Scientist: What surface does the binder cover on this target, the ribonuclease P protein component from a Marinimicrobia bacterium?

Target sequence: MKASKSLYFRDLSFKYSKSSRPEMGLIVSKKYGNAVQRNLFKRRCRSIFKSIIVDRAIGCALVVRPKKRGVTYISIKESFNSIYDKLSN

Starting minibinder: QSLRLVFKLYFNSENNDIYFVFVDPEDDDPESRETAYEIYKLILEELLEEEEEEEEEAEQFRAAFARYLSQ

A model of the two together, with the target as the first chain:
Amino acid sequence: MKASKSLYFRDLSFKYSKSSRPEMGLIVSKKYGNAVQRNLFKRRCRSIFKSIIVDRAIGCALVVRPKKRGVTYISIKESFNSIYDKLSN
Amino acid sequence: QSLRLVFKLYFNSENNDIYFVFVDPEDDDPESRETAYEIYKLILEELLEEEEEEEEEAEQFRAAFARYLSQ
């Protein structure tokens, strides 16, 4: 596992590498919020990952974790767009 | 054809929720487990690089993933 890269954008950190299939991991600290808030973050990331990465057929292994509480849907979406730009080169 | 995302694996610890999300989850065969290995390595790398308390978390995660592979 020597090809991984990191990107911090807004309120998220990413670790990623190129892969044959799009796959994602999420690491959500208990300090992020209660279970409802953590599940909301997970659902938003899952939806955005599908629309930006999976539906565009980008092969990558991507690990995401929030770096602060209350990360907004817009911030997540913009962060994933940034990753897409890095991966589509 | 349409690609679908399904939550595949969840590891709940005192410090973190850790989730895997796969494409084409209906192919839950040995090959699917091998593709999950890349995400496992990235998660492990992240936990080991960030905070001292997450080093213990990384060991717990390693053990949990080994159990997942053995099913």

Colleague: It covers an exposed strand edge, the adjoining sheet and a neighboring helical face, all rich in lysine and arginine. The binder's second strand pairs with the backbone at target Met24, Leu26 and Val28, while its first helix lies across target Ile27, Ala61 and Val63. Every structure and outcome here is computed, with no measured affinity behind it. Each step edits the template, meaning the best design so far.

Scientist: What does Leu3Met/Val23Leu do to the binder?

Colleague: The calculation strongly disfavors it. In the template, loop residue Leu3 and strand residue Val23 both rest against target Val54. The variant has no reliable pose. Longer side chains may crowd that spot, but neither edit is tested alone.

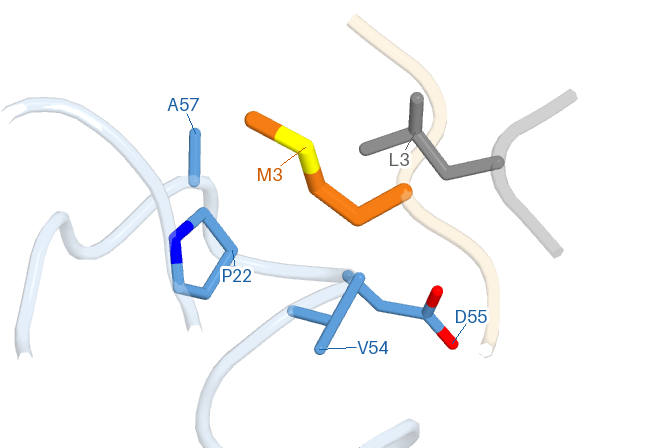
Leu3Met, overlaid on the template pose near target Pro22 and Val54, with the old side chain gray, the new one orange and target residues blue. Here and below, any dashes link polar atoms that lie close in one sampled model; only those that persist from model to model count as bonds in the text.

Scientist: What about Asp17Gln/Glu38Met?

Colleague: Computed binding falls sharply, and no dependable complex emerges. Binder Asp17, on the pairing strand, forms salt bridges with target Lys30 and Arg38, while helix residue Glu38 hydrogen-bonds to target Ser17. Removing these acids plausibly weakens attraction to so basic a surface.

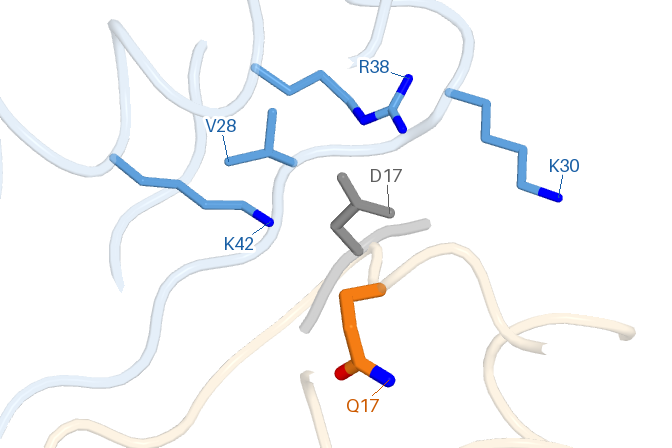
Asp17Gln beside target Val28, Lys30, Arg38 and Lys42.

Scientist: And Asn15Gln/Ile39Lys?

Colleague: That is predicted to be very harmful, leaving the binder's placement uncertain. Binder Asn15 bonds to target Lys30 through its backbone, which glutamine could also do. Helix residue Ile39 nestles against target Met24, Ala61 and Val63, so burying a charge there is the likelier problem.

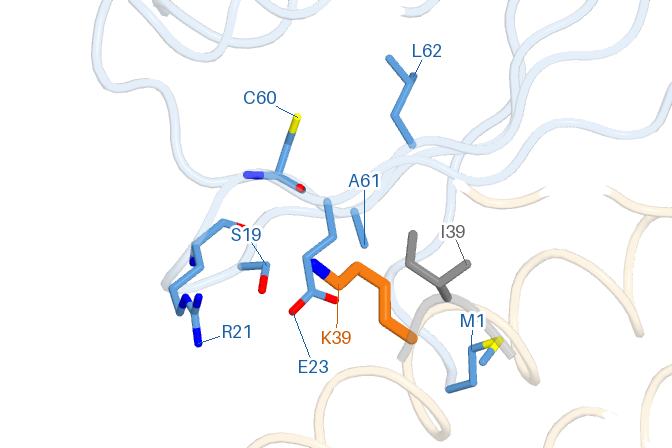
Ile39Lys, overlaid on the template pose near target Glu23, Ala61 and Leu62.

Scientist: How does Leu5Ile/Val6Thr/Asp17Glu/Glu50Tyr fare?

Colleague: It is heavily disfavored, with no trustworthy pose. Binder Leu5 normally lies against target Arg46, Phe49 and Lys50, Glu50 pairs with target Lys67, and Val6 has no steady contact. Glutamate at binder position 17 keeps the charge but reaches farther, which may matter, though the other edits could equally be responsible.

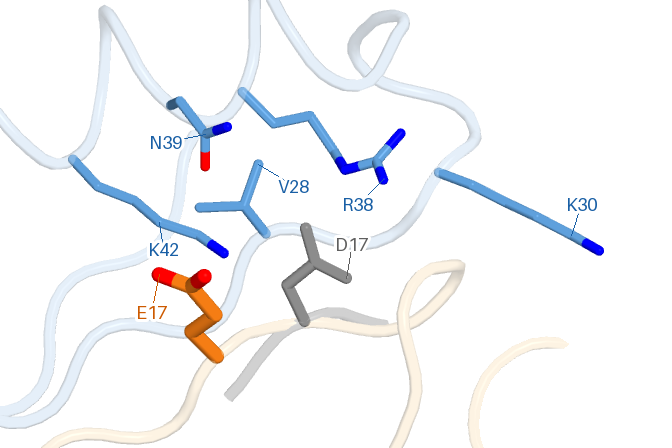
Asp17Glu near target Lys30, Arg38 and Lys42.

Scientist: What comes of Leu3Pro/Asp29Glu/Thr35Leu/Ile39Met?

Colleague: Computed binding goes up, and this becomes the template. Binder Pro3 keeps the contact with target Val54, and loop residue Glu29 stays off the interface. On the first helix, Leu35 adds target Arg21 to its contact with Glu23, while Met39 trades target Val63 for Gly25. These longer nonpolar side chains may fit the sheet better, though the credit belongs to the set.

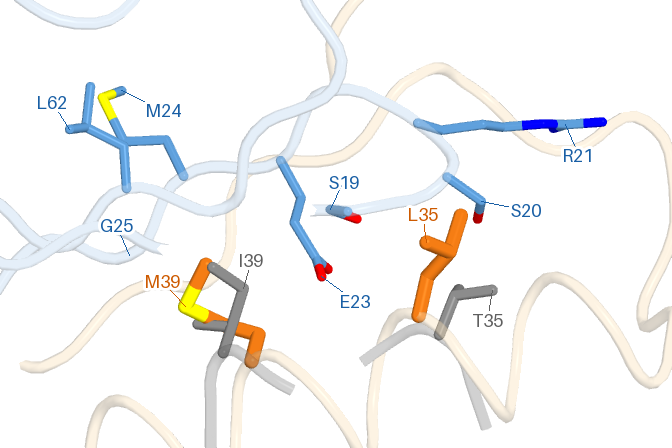
Ile39Met and Thr35Leu near target Arg21, Glu23, Met24 and Gly25.

Scientist: What is the outcome for Asn16Tyr/Glu46Ser?

Colleague: The calculation disfavors it. Binder Tyr16, on the pairing strand, keeps target Ile27 and adds Ser29. Helix residue Glu46, however, had salt bridges to target Lys15 and Arg65 and lay against Ile27. Serine hydrogen-bonds to Arg65 but gives up the bridges and the Ile27 contact, which probably outweighs any gain.

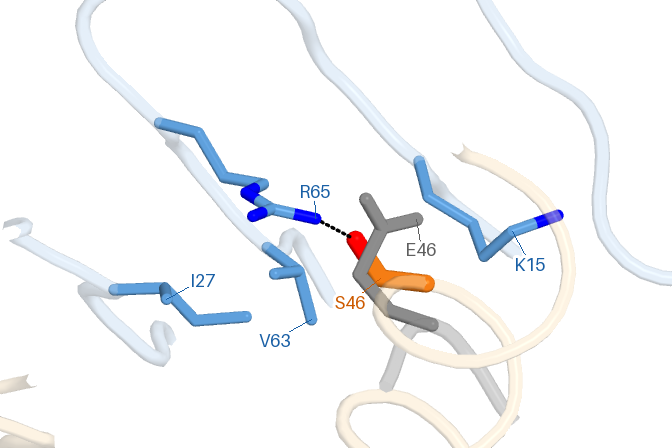
Glu46Ser among target Lys15, Ile27, Val63 and Arg65.

Scientist: Suppose the first helix takes Leu42Glu/Glu46Gln/Glu50Ala?

Colleague: Predicted binding drops steeply, and the pose becomes unreliable. Binder Leu42 covers target Ala61 and Val63, a poor setting for a carboxylate. The other edits remove acids that pair with target Arg65. Both buried charge and lost attraction could contribute.

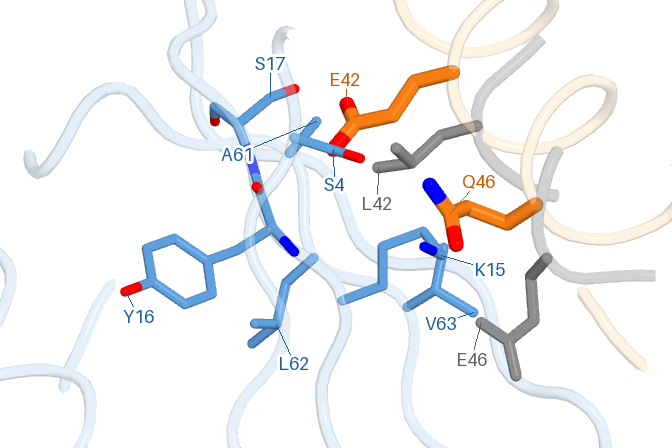
Leu42Glu and Glu46Gln, overlaid on the template pose near target Lys15, Ala61 and Val63.

Scientist: How about Glu14Lys/Asn16Leu/Glu38Arg/Glu46Asp?

Colleague: It is predicted to be harmless but no improvement, so the template stays. Binder Asp46 loses the bridge to target Lys15 but keeps the one to Arg65 and still touches Ile27, suggesting that a shorter acid can serve. Binder Leu16 adds target Ser29. Lys14 only grazes the target, as the glutamate did, and Arg38 of the binder gives up a hydrogen bond to target Ser19.

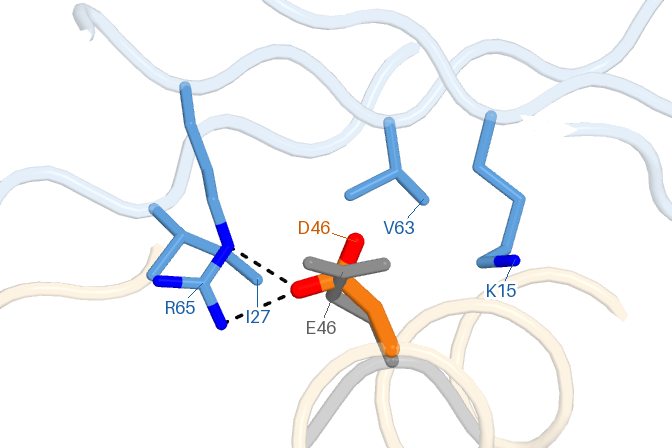
Glu46Asp beside target Lys15, Ile27, Val63 and Arg65.

Scientist: What happens with Lys8Arg/Tyr19Glu/Glu56Ala?

Colleague: This step is favored by the calculation and becomes the template. Binder Tyr19 lay against target Leu26 and Lys42. Glutamate keeps the backbone pairing and side-chain contact with Leu26 and forms a salt bridge to target Arg46. Binder Asp17 also gains a bridge to target Lys42. Binder positions 8 and 56 make no steady contact here, so the new acid is the likeliest cause.

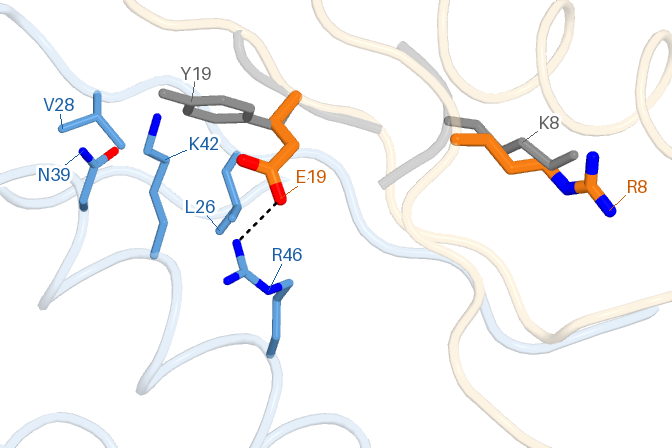
Tyr19Glu and Lys8Arg near target Leu26, Lys42 and Arg46.

Scientist: And Asn16Leu/Glu19Tyr/Val21His/Glu38Arg?

Colleague: Computed binding goes down. Restoring the binder's tyrosine removes the bridge to target Arg46, and strand residue His21 keeps its backbone bond to target Met24 but loses valine's packing there. The edits at binder positions 16 and 38 were tolerated earlier in other company, so suspicion falls on positions 19 and 21.

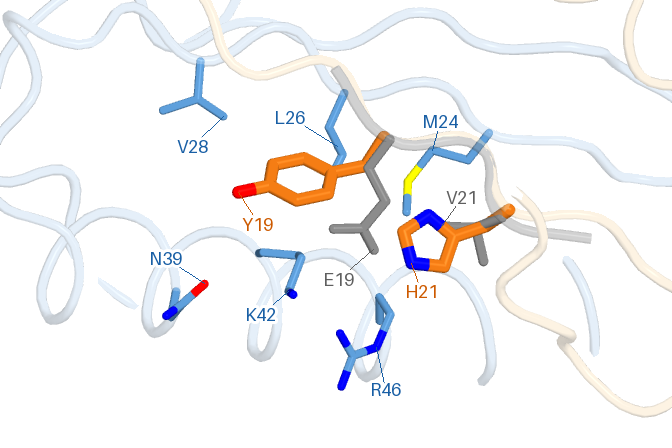
Glu19Tyr and Val21His near target Met24, Leu26, Lys42 and Arg46.

Scientist: What does Leu35Tyr/Leu42Gln/Glu46Tyr do?

Colleague: It is predicted to do serious harm, and no credible pose remains. Binder Leu35, by target Arg21, grows bulkier, Leu42 turns polar over target Ala61 and Val63, and Glu46 loses its charge between target Lys15 and Arg65. Any of these could unseat the helix.

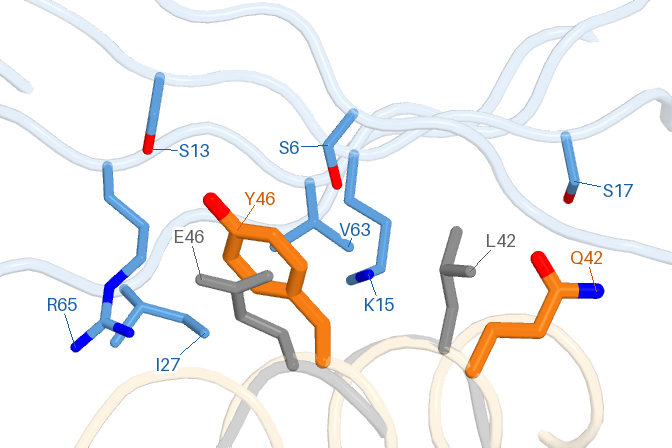
Glu46Tyr and Leu42Gln, overlaid on the template pose near target Lys15, Ile27, Val63 and Arg65.

Scientist: What about Asp17Asn/Phe22Leu, on the second strand?

Colleague: The calculation disfavors it strongly and cannot place the binder with confidence. Asparagine nearly matches binder Asp17 in shape but cannot make its salt bridges to target Arg38 and Lys42. That points toward charge, although shrinking binder Phe22, which leans on target Glu23, may also hurt.

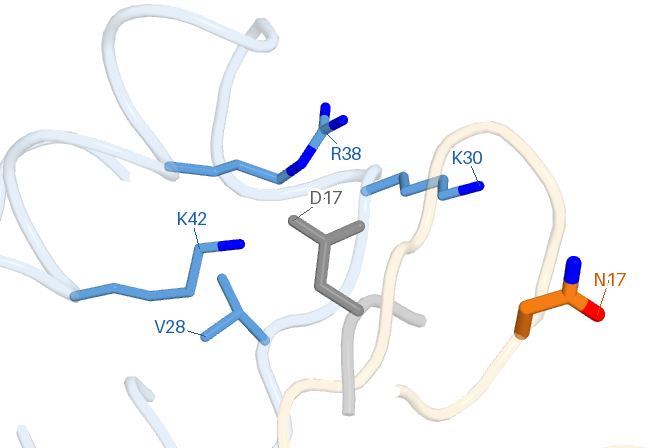
Asp17Asn, overlaid on the template pose near target Val28, Arg38 and Lys42.

Scientist: How does Leu5Met/Glu14Arg/Leu47Ile/Glu54Gln turn out?

Colleague: It is predicted to be harmful. Binder Met5 keeps target Phe49 and Lys50 but loses Arg46. Ile47, on the first helix, no longer holds target Ile27, and Gln54, on the second, drops a bridge to target Arg65. Binder Arg14 remains peripheral. Several small losses probably add up.

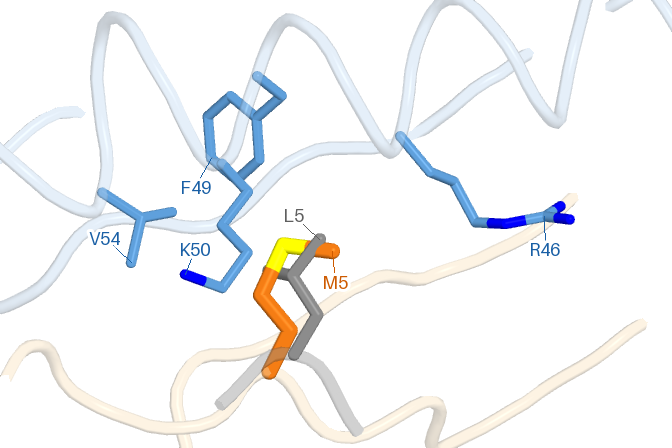
Leu5Met beside target Arg46, Phe49, Lys50 and Val54.

Scientist: And Ser13Leu/Lys41Arg?

Colleague: Computed binding rises, making this the template. Binder Leu13, on the first strand, keeps serine's backbone hydrogen bond to target Lys30, and helix position 41 has no steady target contact before or after. The contacts do not explain the gain.

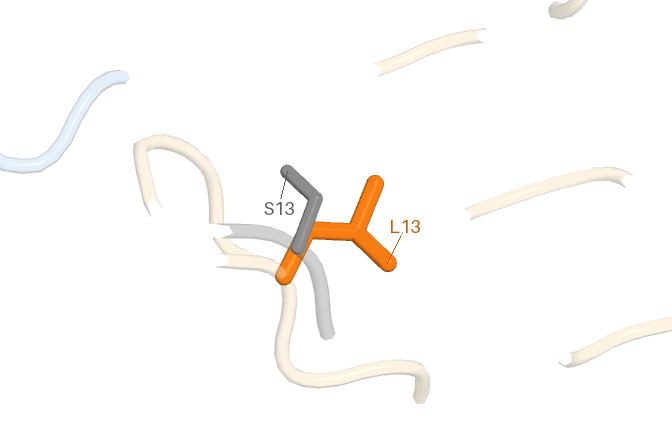
Ser13Leu, with no target residue close enough to be drawn.

Scientist: What follows from Leu13Trp/Asp17Val/Glu49Asn/Glu54Tyr?

Colleague: A large fall in computed binding, with no convincing complex. Besides adding bulk at binder position 13, it strips away acids that pair with the target: Asp17 with Arg38 and Lys42, Glu49 with Lys15, and Glu54 with Arg65. Lost charge complementarity is a reasonable reading.

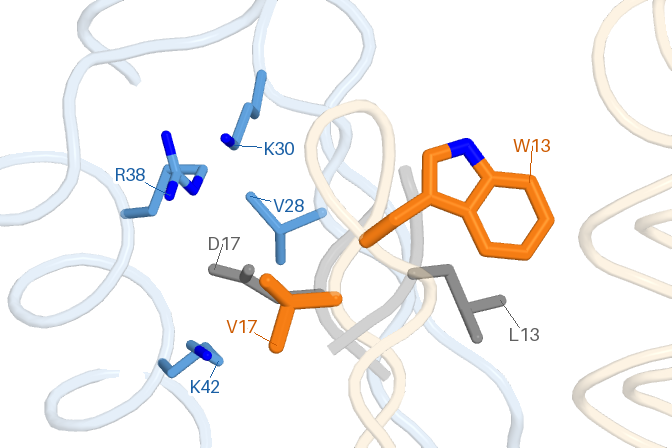
Asp17Val and Leu13Trp near target Val28, Lys30, Arg38 and Lys42.

Scientist: How does Asn15Gln/Glu19Asp/Glu31Asp compare?

Colleague: Computed binding is essentially unchanged, and the template stays. Binder Asp19 bridges to target Lys42 instead of Arg46, so either acid seems to find a partner, while helix residue Asp31 loses the bridge to target Arg21. Binder Gln15 retains its backbone bond to target Lys30, which further implicates Ile39Lys in the earlier step containing both.

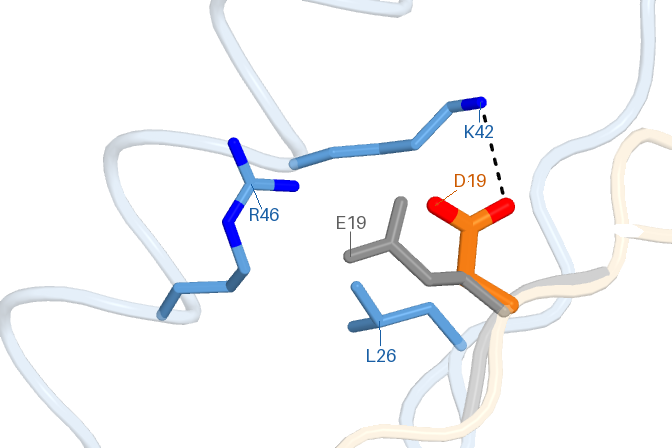
Glu19Asp beside target Leu26, Lys42 and Arg46.

Scientist: What about Asn16Ser/Glu19Tyr/Glu51Val?

Colleague: That is disfavored by the calculation. Binder Tyr19 again forfeits the bridge to target Arg46, Ser16 only brushes target Ile27 where asparagine sat against it, and loop position 51 stays off the interface. The result fits a preference for an acid at binder position 19, though the serine may share the cost.

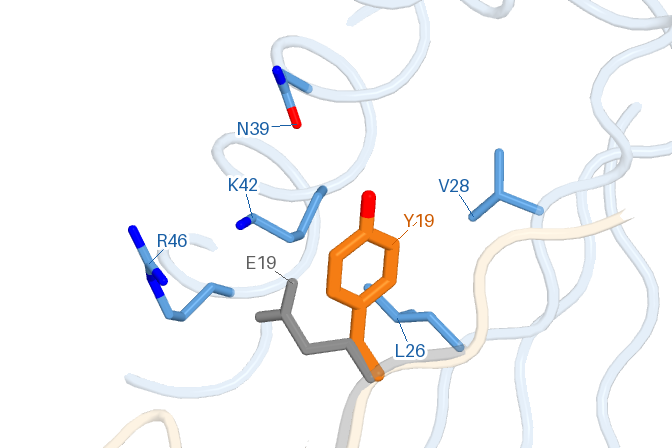
Glu19Tyr near target Leu26, Lys42 and Arg46.

Scientist: Which design comes out best overall?

Colleague: The one that carries Leu3Pro/Asp29Glu/Thr35Leu/Ile39Met, then Lys8Arg/Tyr19Glu/Glu56Ala, then Ser13Leu/Lys41Arg. It is predicted to bind far better than the start, with a confidently modelled interface.

Final sequence: QSPRLVFRLYFNLENNDIEFVFVDPEDDEPESRELAYEMYRLILEELLEEEEEEEAEAEQFRAAFARYLSQ

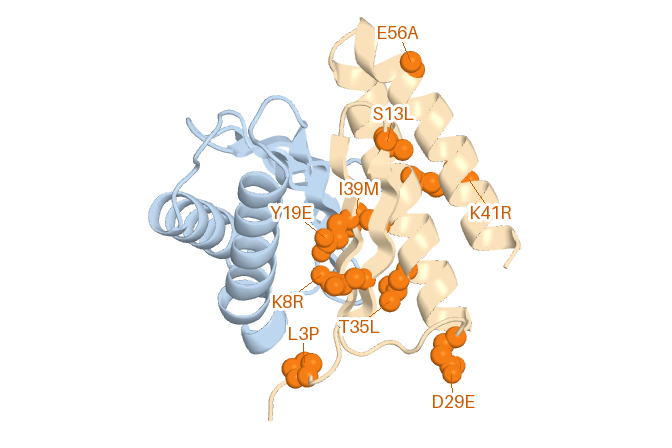
The final complex, with the target pale blue, the binder pale orange and side chains that differ from the start as orange spheres.

Scientist: So what does this target want from a binder?

Colleague: The predictions favor a strand that pairs with target Met24, Leu26 and Val28 and presents acids to the basic helix alongside. That means aspartate at binder position 17, facing target Arg38 and Lys42, and glutamate or aspartate at 19, with Val21 resting on target Met24.

Over the sheet, they favor nonpolar side chains at binder positions 39, 42, 43 and 47, covering target Met24, Ala61, Val63 and Ile27, with Leu35 against target Arg21. An acid at binder position 46, supported by Glu49 and Glu54, meets target Lys15 and Arg65. Compact binder Pro3 and Val23 sit against target Val54.

They argue against replacing Asp17, neutralizing the acids at 19 or 46, putting charged or polar groups at 39 or 42, and lengthening the side chains at 3 and 23 together. Because the edits always come in groups, each single-position preference remains an inference.